Target, a bacterial Activator of Hsp90 ATPase homologue 1/2-like C-terminal domain-containing protein: MTTFSTKRAIPASPSSVFAAFQNPDRLARWWGPHGFTNTFETFEFQPGGKWVFSMHGPDGKTYPNESMFVSIVPNSEIVIRHVCQPHFQLTITLQEHPAGTLLAWEQAFDDDSVANAIRHIVETANEQNLDRLCAEVQSDALSAS

Starting minibinder: SSESSSLVAILHWAMMYFGALGDPKTMSPEDRRKLIDLVEKLRKKVSPEEKEEADEFIEKLRQ

Backbone model:
């Protein structure tokens, strides 16, 4: 099992960051690397819930995705199982931090040879995805007054 | 079988993520070569349509 790990300090409370996952309209806006948009078919944001959606790339192609929420601890942890290929589990943890929230992103692949071949693409995409999360959270803070 | 399905899925997933990168020069030469090698291996085990997609992808990686 090969795990890709990164961390991001986000200038917002854990509850504010968590809300960006919980709200399907928001999650659809920021999920994926730069240039991607999303269409959700199923979004059951609860332990054992299904998350079935299509990712629309800047290349004009659509990529089906099927995931499941393995566990959810409000304001603290979200565990997502990628059930279509390639198989991985994504663990997102949110910890209080003097600057707001320290988010940990841990992506564990079932197949090491797959993970090693695509490591740098996936690591780059994960950083872009976190950039979009930060922008989404900050945009919401400006709107919420 | 499961091995062939995994290889095809990896090809499509790599193409999805590469579309987001936009520029193969953001990858090191070594990582670019590893990805090209993987895609060339997958190319041998996929449909004619997928072979053409793989060839276009390799061409972009070599630019």
């Amino acid at each position: 099992m090969t795990t890709f790990s990164t961390k991001r300090a986000i200038p917002a409370s854990p509850s504010s960051v968590f809300a960006a996952f919980q709200n399907p309209d928001r999650l659809a806006r920021w999920w994926g690397p730069h240039g991607f948009t999303n269409t959700f078919e199923t979004f059951e944001f609860q332990p054992g819930g299904k998350w079935v959606f299509s990712m629309h790339g800047p290349d004009g192609k659509t990529y089906p995705n099927e995931s499941m929420f393995v566990s959810i601890v409000p304001n603290s942890e979200i565990v997502i199982r990628h059930v279509c290929q390639p198989h991985f589990q994504l663990t997102i943890t949110l910890q209080e931090h003097p600057a707001g929230t320290l988010l940990a992103w841990e992506q564990a692949f079932d197949d090491d040879s797959v993970a090693n071949a695509i490591r740098h693409i996936v690591e780059t995409a994960n950083e872009q995805n976190l950039d979009r999360l930060c922008a989404e959270v900050q945009s919401d803070a400006l709107s919420a007054s | 079988s499961s091995e062939s399905s995994s290889l095809v899925a990896i090809l499509h997933w790599a193409m999805m993520y590469f579309g987001a990168l936009g520029d193969p020069k953001t990858m090191s030469p070594e990582d670019r070569r590893k990805l090209i090698d993987l895609v060339e291996k997958l190319r041998k085990k996929v449909s004619p349509e997928e072979k053409e997609e793989a060839d276009e992808f390799i061409e972009k990686l070599r630019q």

The target's site is largely hydrophobic, with a helical side from Val114 to Gln128, strand residues including Met55, Tyr63 and Phe109, and loops carrying Pro33, Phe36, Gln85 and Pro86. The binder lays helix 1 across it, while helix 2 meets the target's Ala117, His120 and Ile121. All structures and effects here come from prediction, so real binding may differ.

## Mutant 1

With valine in place of Ala9, phenylalanine for Met15, alanine for Met16 and arginine for Leu35, the modelled interface deteriorates. No reliable pose emerges. Met16 packs against the target's Phe36, Met55 and Tyr63, and Leu35 against its Ile121, so shrinking one and charging the other plausibly costs hydrophobic contact.

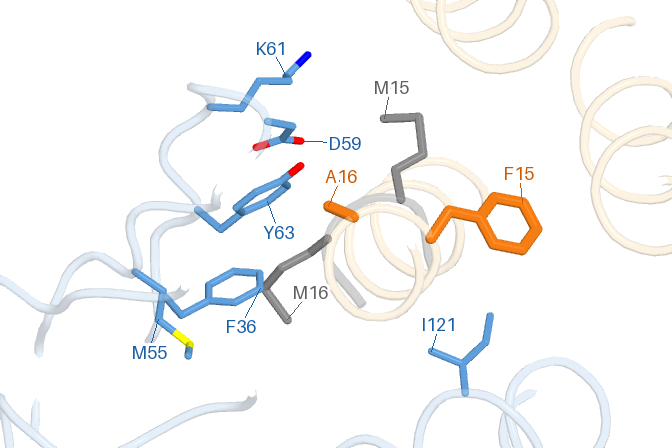
Alanine for Met16 and phenylalanine for Met15 near the target's Phe36, Met55 and Tyr63, with old side chains gray, new ones orange and target residues blue. Throughout, dashed lines are the polar contacts of just the one model drawn; the discussion ignores those that don't recur across predictions.

## Mutant 2

Phenylalanine in place of Trp13 and valine in place of Leu21 are predicted to be highly advantageous, and this becomes the parent sequence. The smaller ring keeps the target's Pro86 and Ile118, exchanging Phe109 and Val122 for His82 and Phe88. Val21 retains the target's Ile121 and Thr124 and adds Ala125, while the binder's Tyr17 picks up Val122. Less bulk may let helix 1 seat better, though the two mutations share the credit.

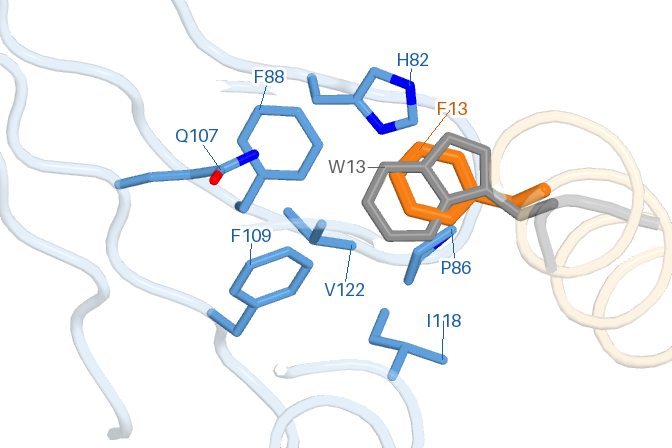
Phenylalanine for Trp13 among the target's His82, Pro86, Phe88 and Ile118.

## Mutant 3

Arginine in place of Ser5 and lysine in place of His12 score far below the parent. Ser5 has no stable target contact and His12 only grazes the target's Tyr63, so the contacts do not explain why the docking becomes uncertain.

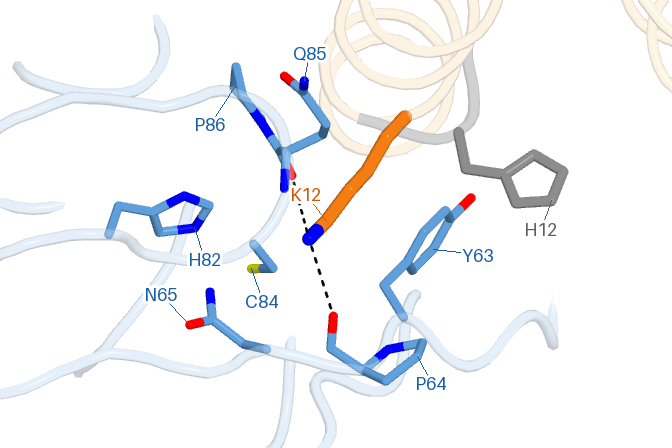
Lysine for His12 near the target's Tyr63 and Pro64.

## Mutant 4

Aspartate in place of Ser6, asparagine for Ala9, lysine for Thr26 and aspartate for Glu49 are together expected to enhance affinity, and all are carried forward. Positions 6 and 9 still lie against the target's Gln85, whose amide may suit their polar side chains. Position 26 remains marginal and 49 stays off the interface. The unchanged Lys34 gains the target's Ala117, but no single cause stands out.

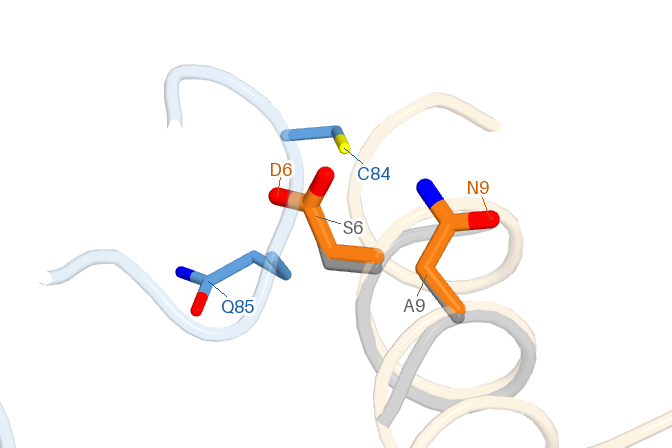
Asparagine for Ala9 and aspartate for Ser6 beside the target's Cys84 and Gln85.

## Mutant 5

Glutamate in place of Asp6, with isoleucine in place of Leu38, is computed to be strongly unfavorable. The parent's residues touch the target's Gln85 and Ala117 respectively, but the mutant cannot be placed confidently. Both mutations preserve chemical character, which points to side-chain length or branching.

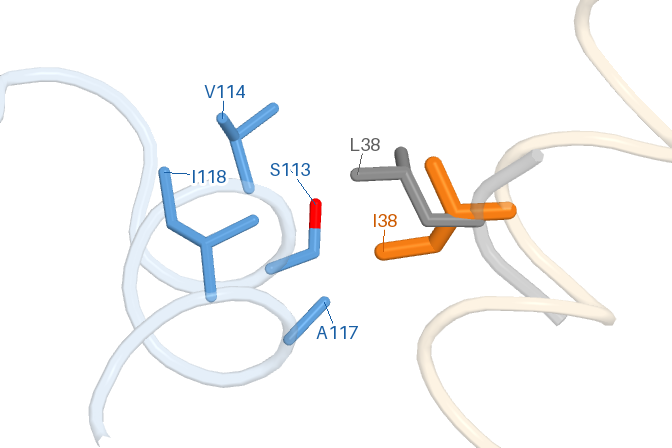
Isoleucine for Leu38 near the target's Val114, Ala117 and Ile118.

## Mutant 6

The mutations are tyrosine in place of Asn9, tryptophan for Phe13, phenylalanine for Val21 and tyrosine for Glu53, and the modelled interface deteriorates sharply. No dependable pose remains. In the parent, Phe13 nestles among the target's His82, Pro86, Phe88, Phe109 and Ile118, and Val21 rests on the target helix. Crowding is a reasonable guess, since this restores bulk where mutant 2 removed it.

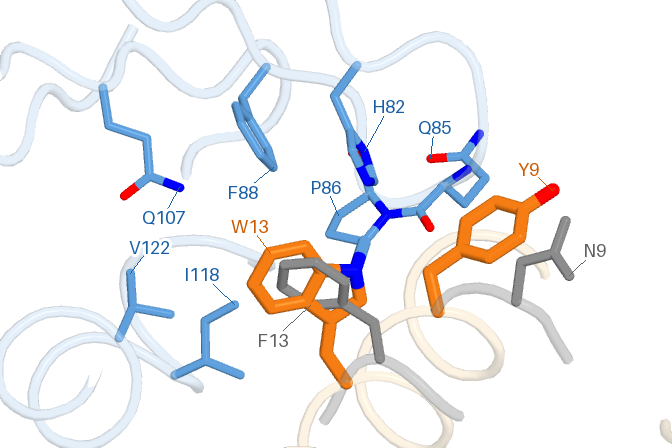
Tryptophan for Phe13 and tyrosine for Asn9 near the target's His82, Gln85, Pro86 and Phe88.

## Mutant 7

Isoleucine in place of both Val21 and Leu38 is predicted to be very damaging. The binding mode becomes unclear. An extra carbon may fit poorly where Val21 meets the target's Ile121, Thr124 and Ala125, but Ile38 also appears in mutant 5 and could account for both results.

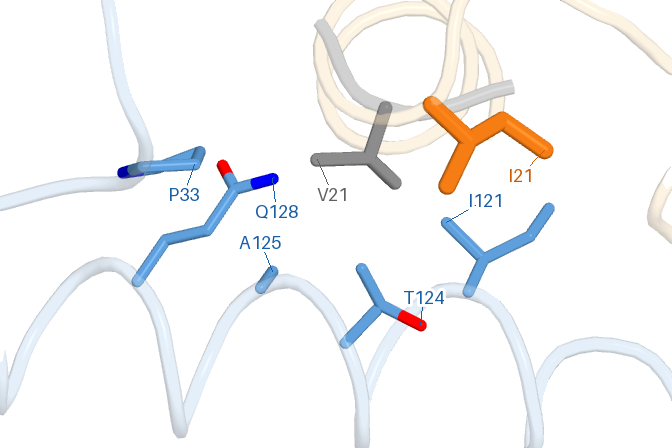
Isoleucine for Val21 by the target's Ile121, Thr124 and Ala125.

## Mutant 8

Valine in place of both Met16 and Lys34 is expected to reduce affinity greatly. Position 34 still touches the target's Ala117, but Val16 loses its Met55 and Tyr63, keeping Phe36 and meeting Lys61. The binder's Phe13 also leaves the target's His82 and Phe88. Valine seems too short to replace methionine's reach toward the strands.

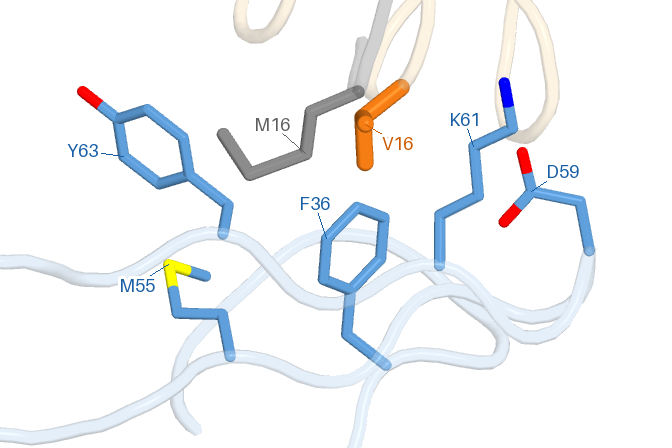
Valine for Met16 near the target's Phe36, Met55, Lys61 and Tyr63.

## Mutant 9

Leucine in place of Met15 and tyrosine in place of Met16 score well below the parent. Tyr16 keeps the target's Phe36, Met55 and Tyr63, Leu15 stays peripheral, and the binder's Glu53 even gains a salt bridge to the target's Lys61. The contacts leave the drop unexplained, although a rigid ring may fit less well than flexible methionine.

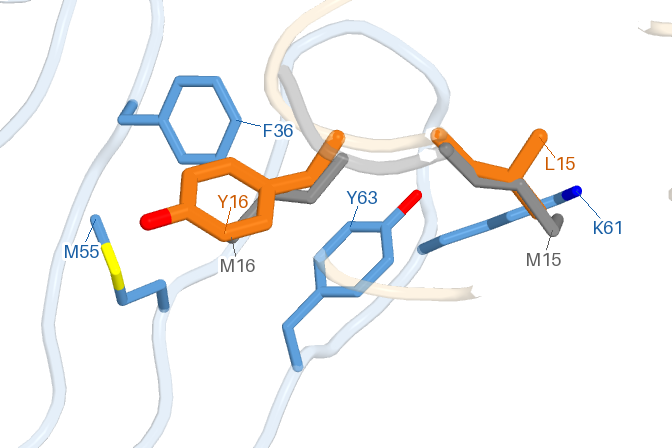
Tyrosine for Met16 and leucine for Met15 by the target's Phe36, Met55, Lys61 and Tyr63.

## Mutant 10

Glutamate in place of Asp31 and tryptophan in place of Leu35 prove highly unfavorable in the computation, with no trustworthy pose. Asp31 lies against the target's His120, and Leu35 skims its Ala117, Ile118 and Ile121. Larger side chains may push the facing helices apart.

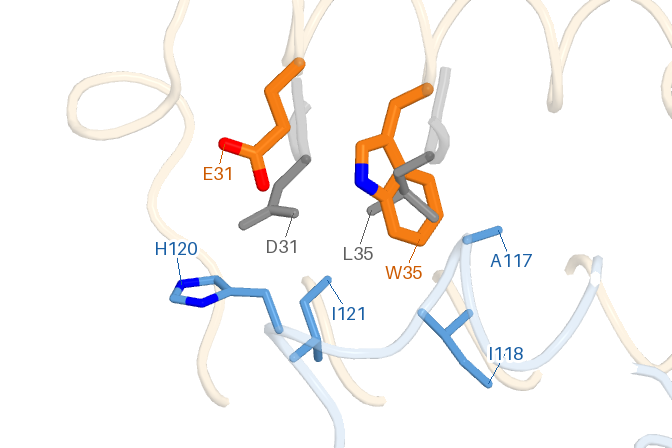
Tryptophan for Leu35 and glutamate for Asp31 opposite the target's Ala117, His120 and Ile121.

## Mutant 11

With leucine in place of both Ile10 and Phe13, phenylalanine for Tyr17 and glutamine for Glu53, the modelled interface deteriorates markedly. Positions 10 and 53 keep their contacts. Leu13, however, abandons the target's pocket around Phe88 for Tyr63, while Phe17 loses the target's Val122 and spreads onto its Pro33, Phe36 and Met55. Helix 1 appears to shift, perhaps for lack of an aromatic anchor at 13.

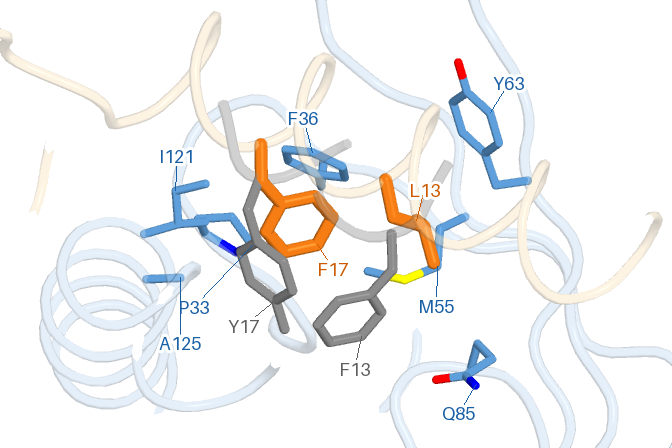
Phenylalanine for Tyr17 and leucine for Phe13 near the target's Phe36, Met55, Tyr63 and Ile121.

## Mutant 12

Lysine in place of His12 and serine in place of Tyr17 improve the modelled interface, giving a new parent sequence. Lys12 only brushes the target's Tyr63 and Pro64, and Ser17 keeps its Ile121 and Val122 but releases Ala125. Despite some losses elsewhere, the binder's Met15 now packs against the target's Lys61 and Tyr63, and Met16 reaches Pro33. Removing the large ring may let the helix settle. Lys12 is evidently acceptable here, so mutant 3 may reflect Arg5 or its different background.

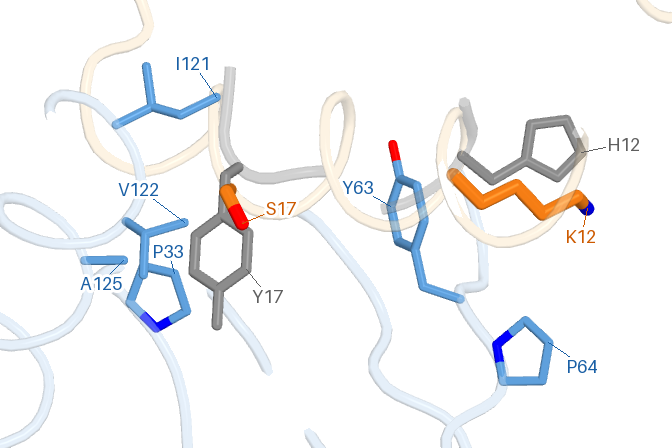
Serine for Tyr17 and lysine for His12 near the target's Tyr63, Pro64, Ile121 and Val122.

## Mutant 13

Alanine in place of Asp31 and histidine in place of Lys34 are predicted to be tolerated, with little change, and the parent is kept. Ala31 still meets the target's His120, and position 34 remains at the fringe of its Asn116 and Ala117. This pair of charges seems dispensable.

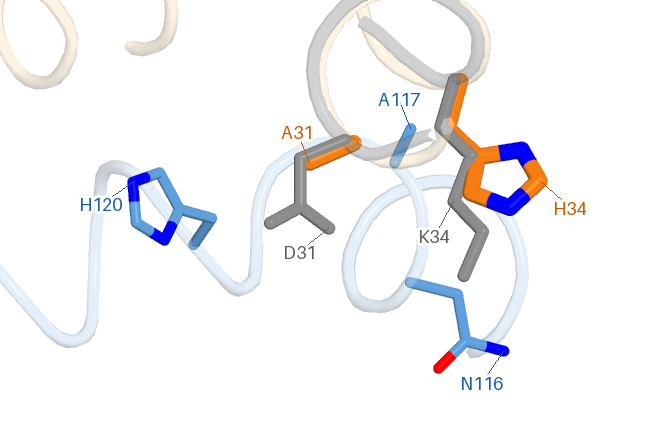
Alanine for Asp31 and histidine for Lys34 by the target's Asn116, Ala117 and His120.

## Mutant 14

Histidine in place of Phe13, arginine for Ala14, valine for Ala20 and tyrosine for Glu53 are expected to reduce affinity severely. The pose is unresolved. These mutations make the pocket-filling ring polar, put a long charged chain near the target's Ile118 and Ile121, enlarge the closely packed Ala20 and remove the salt bridge to the target's Lys61. Any could contribute.

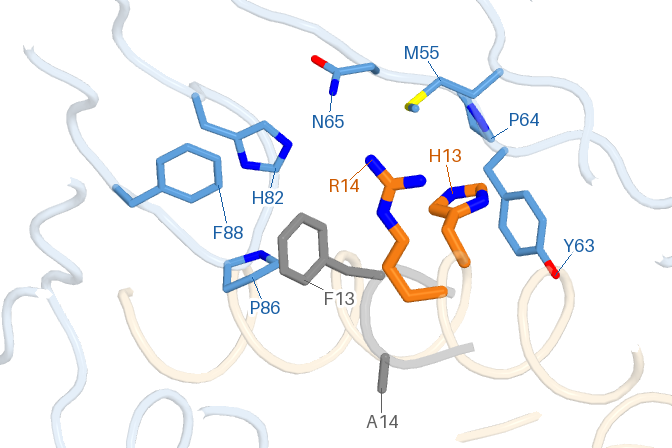
Histidine for Phe13 and arginine for Ala14, laid onto the parent's pose near the target's His82, Pro86 and Phe88.

## Mutant 15

Isoleucine in place of Phe18, glutamine for Ala20 and leucine for both Val21 and Lys34 score far below the parent, without a convincing pose. Phe18 and Val21 normally share the target's Ile121. Ala20 sits against its Pro33, Thr124 and Ala125, with a backbone hydrogen bond to Gln128, so glutamine may lack room.

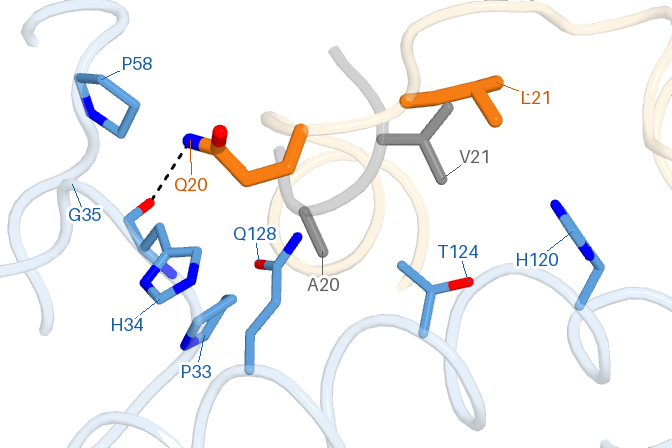
Glutamine for Ala20 and leucine for Val21 near the target's Pro33, Thr124 and Gln128.

## Mutant 16

Valine in place of Ile10, lysine for Ser17, tryptophan for Ala20 and glutamate for Asp31 are computed to be very unfavorable. The docking is indeterminate. Lys17 would bring charge to the target's Ile121 and Val122, Trp20 could crowd its Pro33, and Val10 offers less surface to its Pro86 and Val114. Glu31, shared with mutant 10, is also suspect.

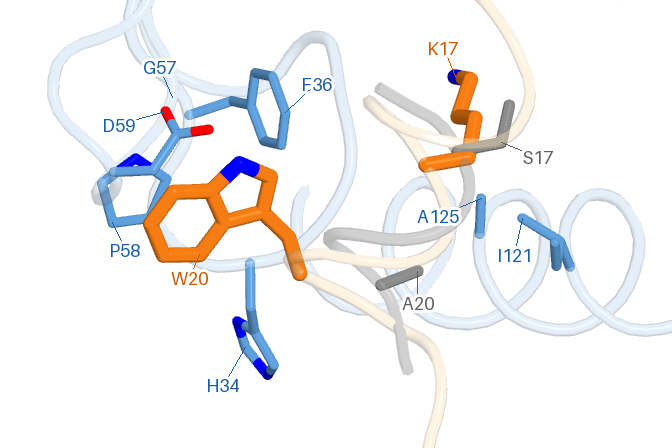
Tryptophan for Ala20 and lysine for Ser17 near the target's Phe36, Ile121 and Ala125.

## Mutant 17

Isoleucine in place of Met16, serine for Ala20, tryptophan for Leu38 and aspartate for Glu53 are predicted to be strongly damaging. Ile16 keeps its partners, Asp53 keeps the salt bridge, and Trp38 adds the target's Ile118. Ser20, though, loses all stable contact, including the backbone bond to the target's Gln128, and Val21 slips off the target's Ile121. Loosening at this end of helix 1 is a plausible cause.

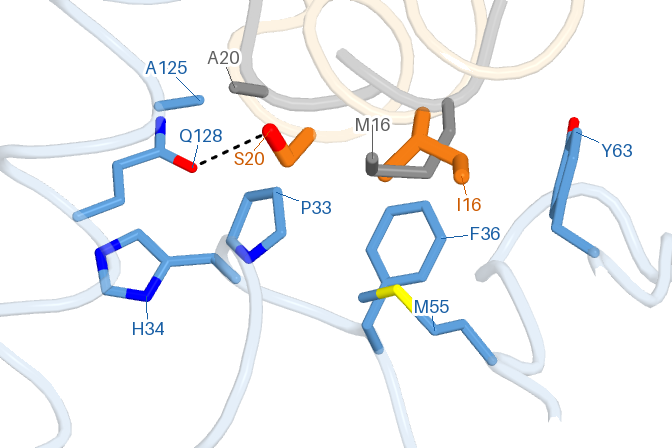
Isoleucine for Met16 and serine for Ala20 near the target's Pro33, Phe36, Met55 and Gln128.

## What the predictions favor

The best design is mutant 12, which combines its own mutations with those of mutants 2 and 4 and scores far above the start, with a confidently modelled interface: SSESSDLVNILKFAMMSFGAVGDPKKMSPEDRRKLIDLVEKLRKKVSPDEKEEADEFIEKLRQ

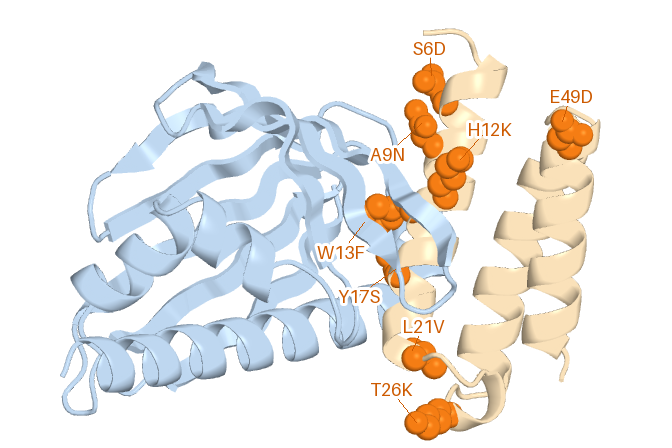
The final complex, with the target pale blue, the binder pale orange and side chains that differ from the start as orange spheres.

Mutations always came in groups, so individual preferences are inferences. The predictions favor an interface carried by helix 1, with phenylalanine at 13 in the target's pocket of His82, Pro86, Phe88, Phe109, Ile118 and Val122, and flexible methionine at 16 across its Pro33, Phe36, Met55 and Tyr63. Small residues (Ser17, Ala20 and Val21) suit the face toward the target helix, with Ile10 and Phe18 adding hydrophobic packing.

At the edges, the favored design has polar Asp6 and Asn9 beside the target's Gln85, leucines at 35 and 38 against its Ile121 and Ala117, and Glu53 paired with its Lys61. Positions 31 and 34 allow some variation. The predictions argue against enlarging positions 20, 21 or 35, shortening Met16, or replacing Phe13 with a larger, polar or nonaromatic side chain.